# Reading a minibinder interface, one mutant at a time

The target is 4a-hydroxytetrahydrobiopterin dehydratase from Leptospira: MGNSPVPHSVEQIRKELPPTWKITTVDAVSKIVRVYKLSQYLDGIKVITVLANLANDMDHHPEILLSYSSVRVEVYTHSLKGLSSFDLQFALSAENLLSDL

The starting design is a 94-residue minibinder: SRRELLEEIRRALDELERKGARDVEDFRRYKERVKRLLEKLGDQDAARIAERIYRRFAEEAAKLGEGEKRKLFKSAVKRFIRIFRAYLKEQLSR

Predicted structure:
């Protein structure tokens, strides 16, 4: 018997979300988003590798878009069509793992 | 108490970072220590993350040469520490 995702309101998320992450809501689905600026395109692969390993460790997988000068990460809890403690933990862990960038 | 358990986790992570894990068995012992404390907190999801970090490392390491194993090992230990420090930050802010 494991824990299920605990729904979190936008206000609960905003209280603890790192300031580098933004909340976006489209069609009543709230997600959190982080954009990593890149000075070199291949640094994006390094960012993605860290995030992909985190996603697999947590069994919680964001959408990640690599562009020429940025990596955009978007995460939410699909089963809830919204935000949960997993999304917050992902953001906090990502900031801690990528603090050198 | 909840605060005491969180502090025990913090001490385990600080110790692991300061000393480094000497070998795979040493890392396993830290993972078990943290996992058991998370279970006592009642946070089974966090306990599963602790287990997955170690298990994924062990599975990947089995396919690699010695130099690559060492690099993978250091990466896994770093992820373990950073993920659970983020966890503690969030838990202590409540």
């Amino acid at each position: 018997m494991g824990n299920s995702p605990v729904p979190h309101s936008v206000e609960q998320i905003r209280k603890e979300l790192p300031p580098t992450w933004k909340i976006t809501t489209v069609d009543a689905v709230s997600k959190i988003v982080r954009v990593y600026k890149l000075s070199q395109y291949l640094d994006g692969i390094k960012v993605i590798t860290v995030l992909a390993n985190l996603a697999n460790d947590m069994d919680h997988h964001p959408e990640i878009l690599l562009s020429y000068s940025s990596v955009r990460v978007e995460v939410y809890t699909h089963s809830l069509k919204g935000l949960s403690s997993f999304d917050l933990q992902f953001a906090l862990s990502a900031e801690n793992l990528l603090s050198d960038l | 108490s909840r605060r005491e358990l969180l502090e025990e986790i913090r001490r385990a992570l600080d110790e692991l970072e300061r000393k480094g894990a000497r070998d795979v068995e040493d890392f396993r012992r830290y993972k078990e220590r943290v996992k058991r404390l998370l279970e006592k907190l009642g946070d089974q999801d966090a306990a599963r993350i602790a287990e997955r970090i170690y298990r994924r490392f062990a599975e990947e390491a089995a396919k690699l040469g010695e130099g690559e194993k060492r690099k993978l090992f250091k990466s896994a230990v770093k992820r373990f520490i950073r993920i659970f420090r983020a966890y503690l930050k969030e838990q202590l802010s409540r």

The binder's third and fourth helices lie against a mostly helical site. Helix 3 faces a polar patch around target N53, N56 and D57. Helix 4 runs along target L88, L92 and L97, with the polar Q89 and N96 among them.

All structures and outcomes here are computed, not measured, and reflect how a model judges the interface. Each mutant is compared with the template, meaning the best design so far.

## 1. R56H

Q: Does R56H raise binding?

A: It doesn't; predicted binding falls sharply. Binder R56, on helix 3, hydrogen-bonds to target N53, rests against N56 and forms a salt bridge with D57. Histidine is shorter and mostly uncharged, so it probably cannot do the same work, and the mutant has no reliable placement on the target.

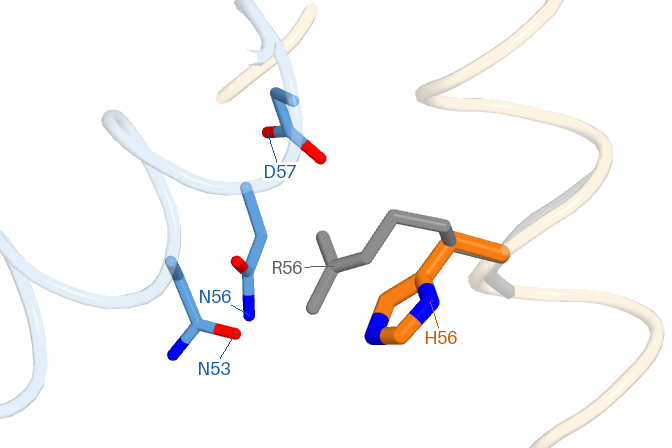
R56H overlaid on the template's pose, with the old side chain gray, the new one orange, and target N53, N56 and D57 blue. In every panel, a dashed line is a polar contact in that particular model; some don't hold up in repeat predictions, and the text doesn't count them.

## 2. D43H and E90K

Q: Does D43H with E90K help, hurt or make no difference?

A: It hurts badly in the prediction, leaving the binding mode uncertain. Binder D43 sits in a loop without lasting target contact, while E90, on helix 4, lies against target L88 and L92. A positive charge may suit that spot poorly, but either substitution could be responsible.

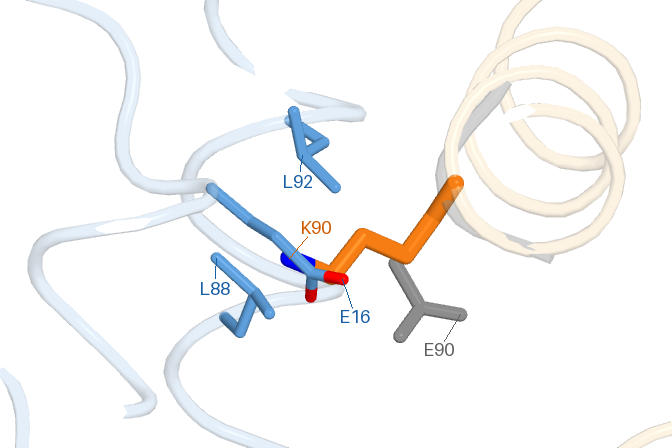
E90K overlaid on the template's pose, with target E16, L88 and L92.

## 3. A46Q

Q: Is the A46Q mutant a stronger binder than the template?

A: Yes, it is predicted to be much stronger, and it becomes the template. Binder A46, on helix 3, makes no consistent contact, whereas glutamine reaches across to hydrogen-bond with target Q89. Its longer, amide-tipped side chain plausibly explains the gain. Helix 4 contacts also shift: binder A86 meets target Q89, while binder R82 loses its hydrogen bonding to target N96.

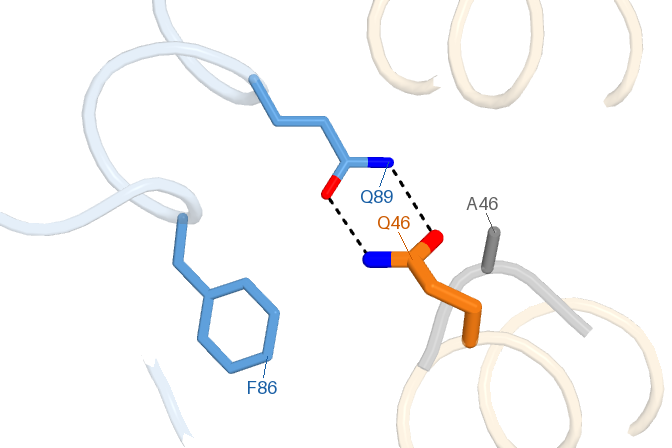
A46Q with target F86 and Q89.

## 4. I53H and R56Y

Q: Do I53H and R56Y together raise binding?

A: They don't; modelled binding drops steeply, and no dependable complex emerges. Both helix 3 residues touch target D57 in the template. Tyrosine cannot replace arginine's salt bridge, a likely cost given R56H, though the more polar residue at binder position 53 may contribute.

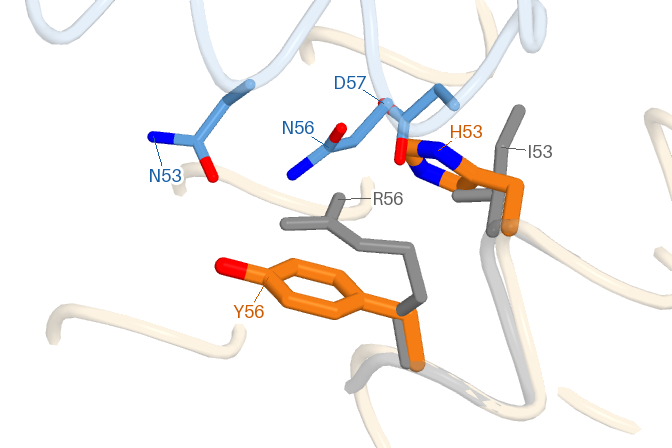
R56Y and I53H overlaid on the template's pose, with target N53, N56 and D57.

## 5. E90I

Q: Is E90I helpful, harmful or neutral?

A: Helpful, by prediction, and it is carried forward. In the template, binder E90 hydrogen-bonds to target H8 and touches S85 and L88. Isoleucine instead nestles against target L88, Q89 and L92. Covering those leucines with a nonpolar side chain seems worth more than the lost hydrogen bond.

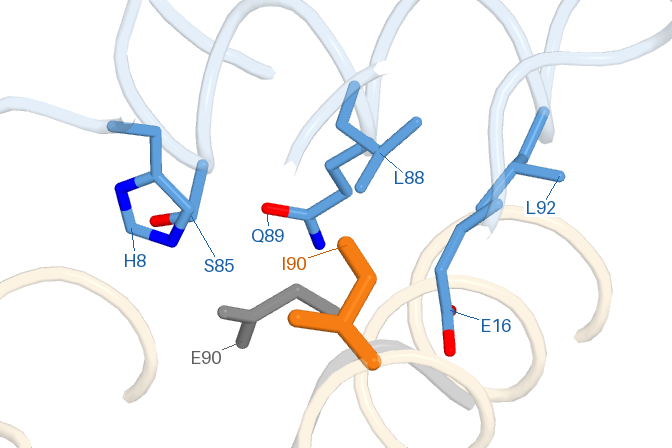
E90I with target H8, E16, S85, L88, Q89 and L92.

## 6. R52V

Q: Does the R52V mutant bind more strongly than the template?

A: No, the two are computed to be about equal, so the template stays. Binder R52, on helix 3, hydrogen-bonds to the backbone of target N56, touches D57 and forms a salt bridge with D59. Valine keeps only the D57 contact, suggesting that those polar links add little.

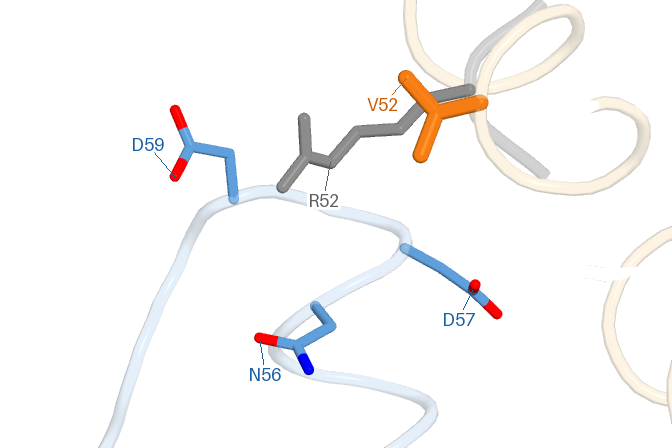
R52V with target N56, D57 and D59.

## 7. R52M and I90R

Q: Does combining R52M and I90R improve binding?

A: It doesn't; expected binding is far weaker, and the model cannot place the binder convincingly. Since binder position 52 tolerates valine, suspicion falls on I90R, which brings a long, charged side chain to target L88 and L92. Neither substitution is tested alone, however.

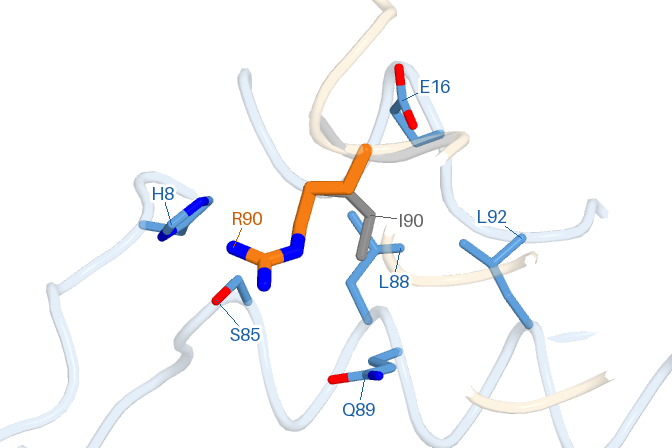
I90R overlaid on the template's pose, with target H8, E16, S85, L88, Q89 and L92.

## 8. D45L and R56K

Q: Do D45L and R56K help, hurt or leave things level?

A: Together they hurt predicted binding severely, with no clear docking arrangement. Binder D45, on helix 3, touches target G2 and F86, and leucine removes its charge. Lysine keeps the charge at binder position 56 but lacks arginine's reach and broad hydrogen-bonding tip, which may matter beside target N53 and D57. The two effects cannot be separated.

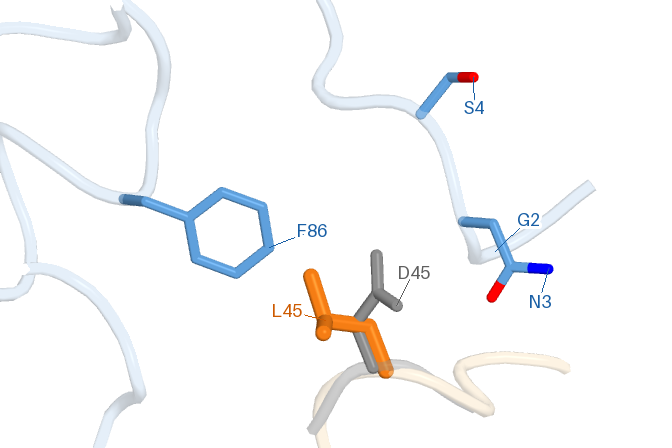
D45L overlaid on the template's pose, with target G2, N3, S4 and F86.

## 9. R52P and Y87F

Q: Is the mutant with R52P and Y87F a stronger binder?

A: No, it is modelled as far weaker, and its position on the target is unresolved. Binder Y87, on helix 4, only grazes target Q89, so removing its hydroxyl looks mild. Proline is the likelier problem, because it lacks a backbone NH and could distort helix 3 beside target D57.

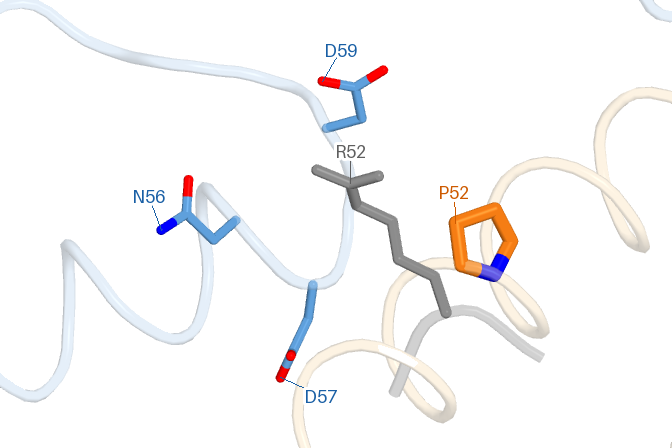
R52P overlaid on the template's pose, with target N56, D57 and D59.

## 10. R82A and Y87W

Q: How does R82A with Y87W rate: helpful, harmful or neutral?

A: Helpful in the prediction, and both join the template. On helix 4, binder A82 gives up arginine's salt bridge with target D100, keeps contact with L97 and hydrogen-bonds to N96 through its own backbone. Binder W87 sits more fully against target Q89 than tyrosine does, and binder R94 gains a salt bridge with target E16. A closer fit may explain the gain, but neither substitution can take sole credit.

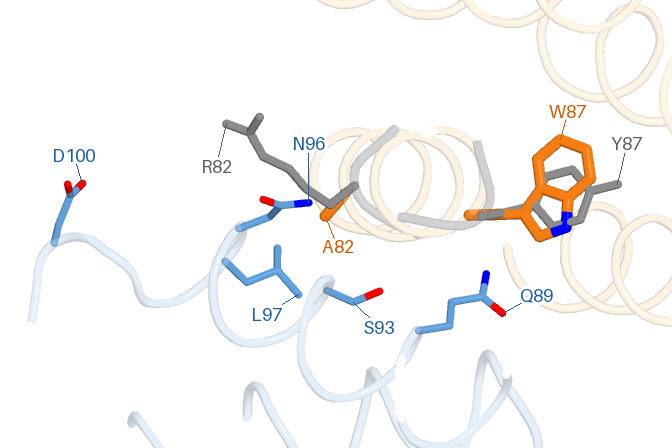
R82A and Y87W with target Q89, S93, N96, L97 and D100.

## 11. I90L

Q: Does I90L raise binding?

A: It doesn't; computed binding is essentially flat, and I90 stays. Leucine covers the same target L88, Q89 and L92 and also touches E16, which loses its salt bridge with binder R94. Either aliphatic shape appears to fit.

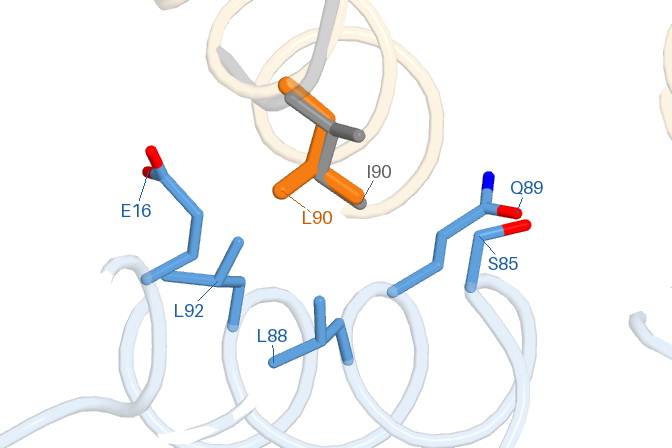
I90L with target E16, S85, L88, Q89 and L92.

## 12. Q46S and R79T

Q: Do Q46S and R79T help, hurt or change nothing?

A: They hurt predicted binding. Serine at binder position 46 loses the hydrogen bond to target Q89. On helix 4, binder R79 touches target N53 and L97 and forms a salt bridge with D57, while threonine merely brushes D57 and L97. Binder R56 also stops hydrogen-bonding to target N53. Both replacements may simply be too short, though their shares of the loss are unknown.

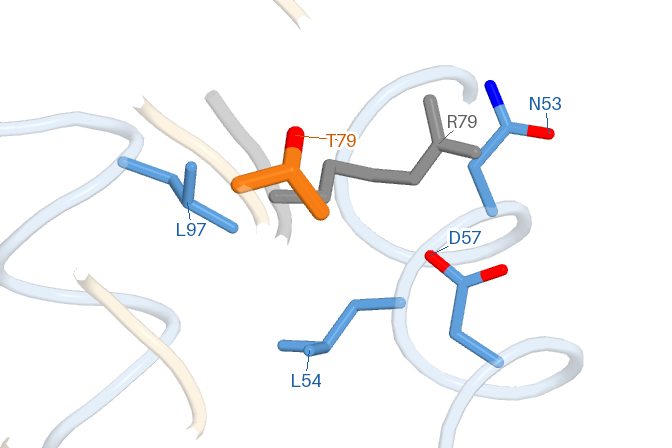
R79T with target N53, L54, D57 and L97.

## 13. R52Q

Q: Is the R52Q mutant stronger than the template?

A: No, predicted binding is about equivalent, and R52 stays. Glutamine keeps the hydrogen bond to the backbone of target D57, adds one to that of N56 and loses touch with D59. As with valine, the positive charge seems dispensable.

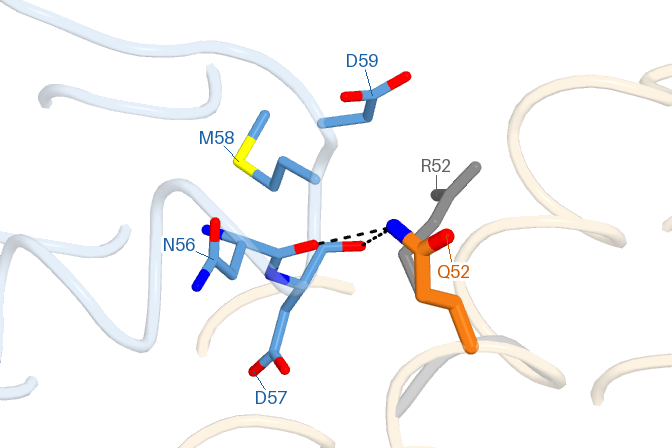
R52Q with target N56, D57, M58 and D59.

## 14. W87F

Q: Does W87F increase binding?

A: It doesn't; modelled binding holds roughly steady, and W87 stays. Phenylalanine only skims target Q89, so tryptophan's fuller contact appears unnecessary here. This also supports proline as the likelier cause of mutant 9's drop.

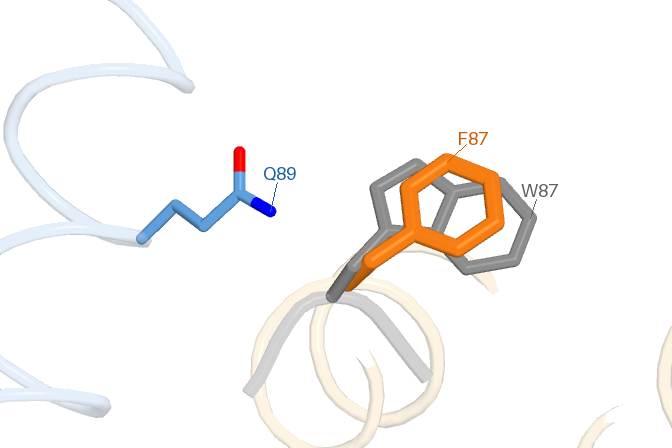
W87F with target Q89.

## 15. I83K and I90F

Q: Is I83K with I90F helpful, harmful or neutral?

A: Very harmful in the prediction, which yields no trustworthy arrangement. Binder I83, on helix 4, lies against target L54 and D57, and its backbone hydrogen-bonds to Q89. Lysine may bury a charge beside target L54, while phenylalanine may crowd target L88 and L92. Either could account for the result.

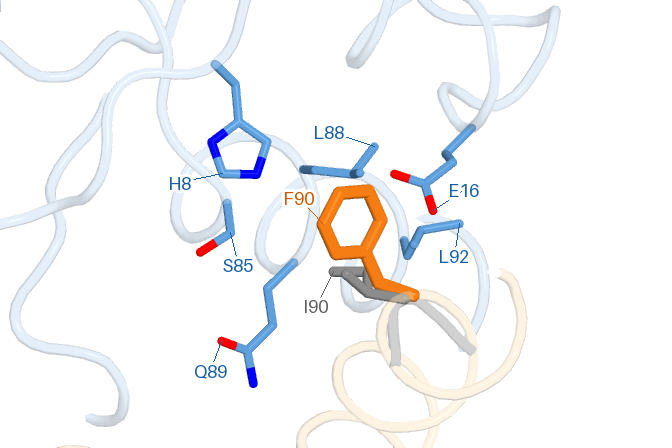
I90F overlaid on the template's pose, with target H8, E16, S85, L88, Q89 and L92.

## 16. L72A

Q: Is the L72A mutant a stronger binder?

A: No, it is expected to bind about equally, and the template stays. Neither side chain at this helix 4 position makes lasting contact with the target, which fits the lack of change.

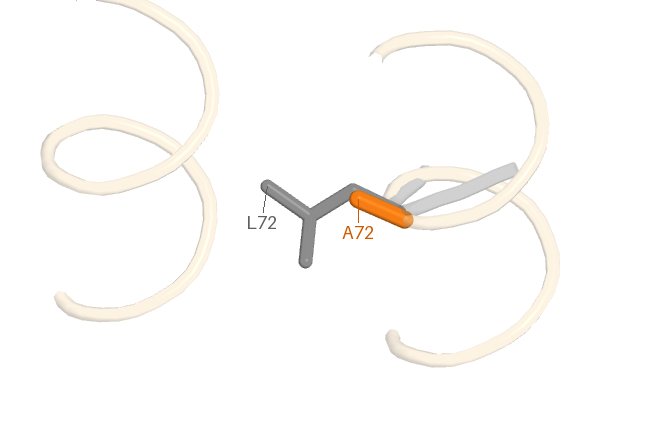
L72A, with no target residue near enough to draw.

## What this target wants

The best design carries A46Q, R82A, Y87W and E90I, and is predicted to bind far better than the start: SRRELLEEIRRALDELERKGARDVEDFRRYKERVKRLLEKLGDQDQARIAERIYRRFAEEAAKLGEGEKRKLFKSAVKRFIAIFRAWLKIQLSR

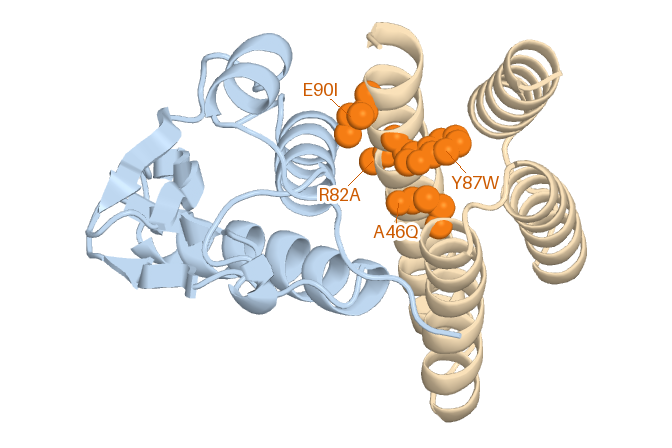
The final complex, with the target pale blue, the binder pale orange and side chains that differ from the start as orange spheres.

Around target N53 and D57, the predictions favor long, positive side chains that donate hydrogen bonds: arginine at binder position 56, and probably at 79. They favor glutamine at binder 46 to reach target Q89, and isoleucine or leucine at binder 90 to cover target L88 and L92. Binder I83 is probably best left nonpolar. Alanine at 82 does well alongside tryptophan or phenylalanine at 87.

Binder position 52 accepts valine or glutamine, and 72 accepts alanine. The predictions argue against replacing binder R56. More tentatively, since the evidence comes from paired substitutions, they discourage proline in helix 3, short side chains at 46 and 79, positive charge at 83 or 90, and an aromatic ring at 90.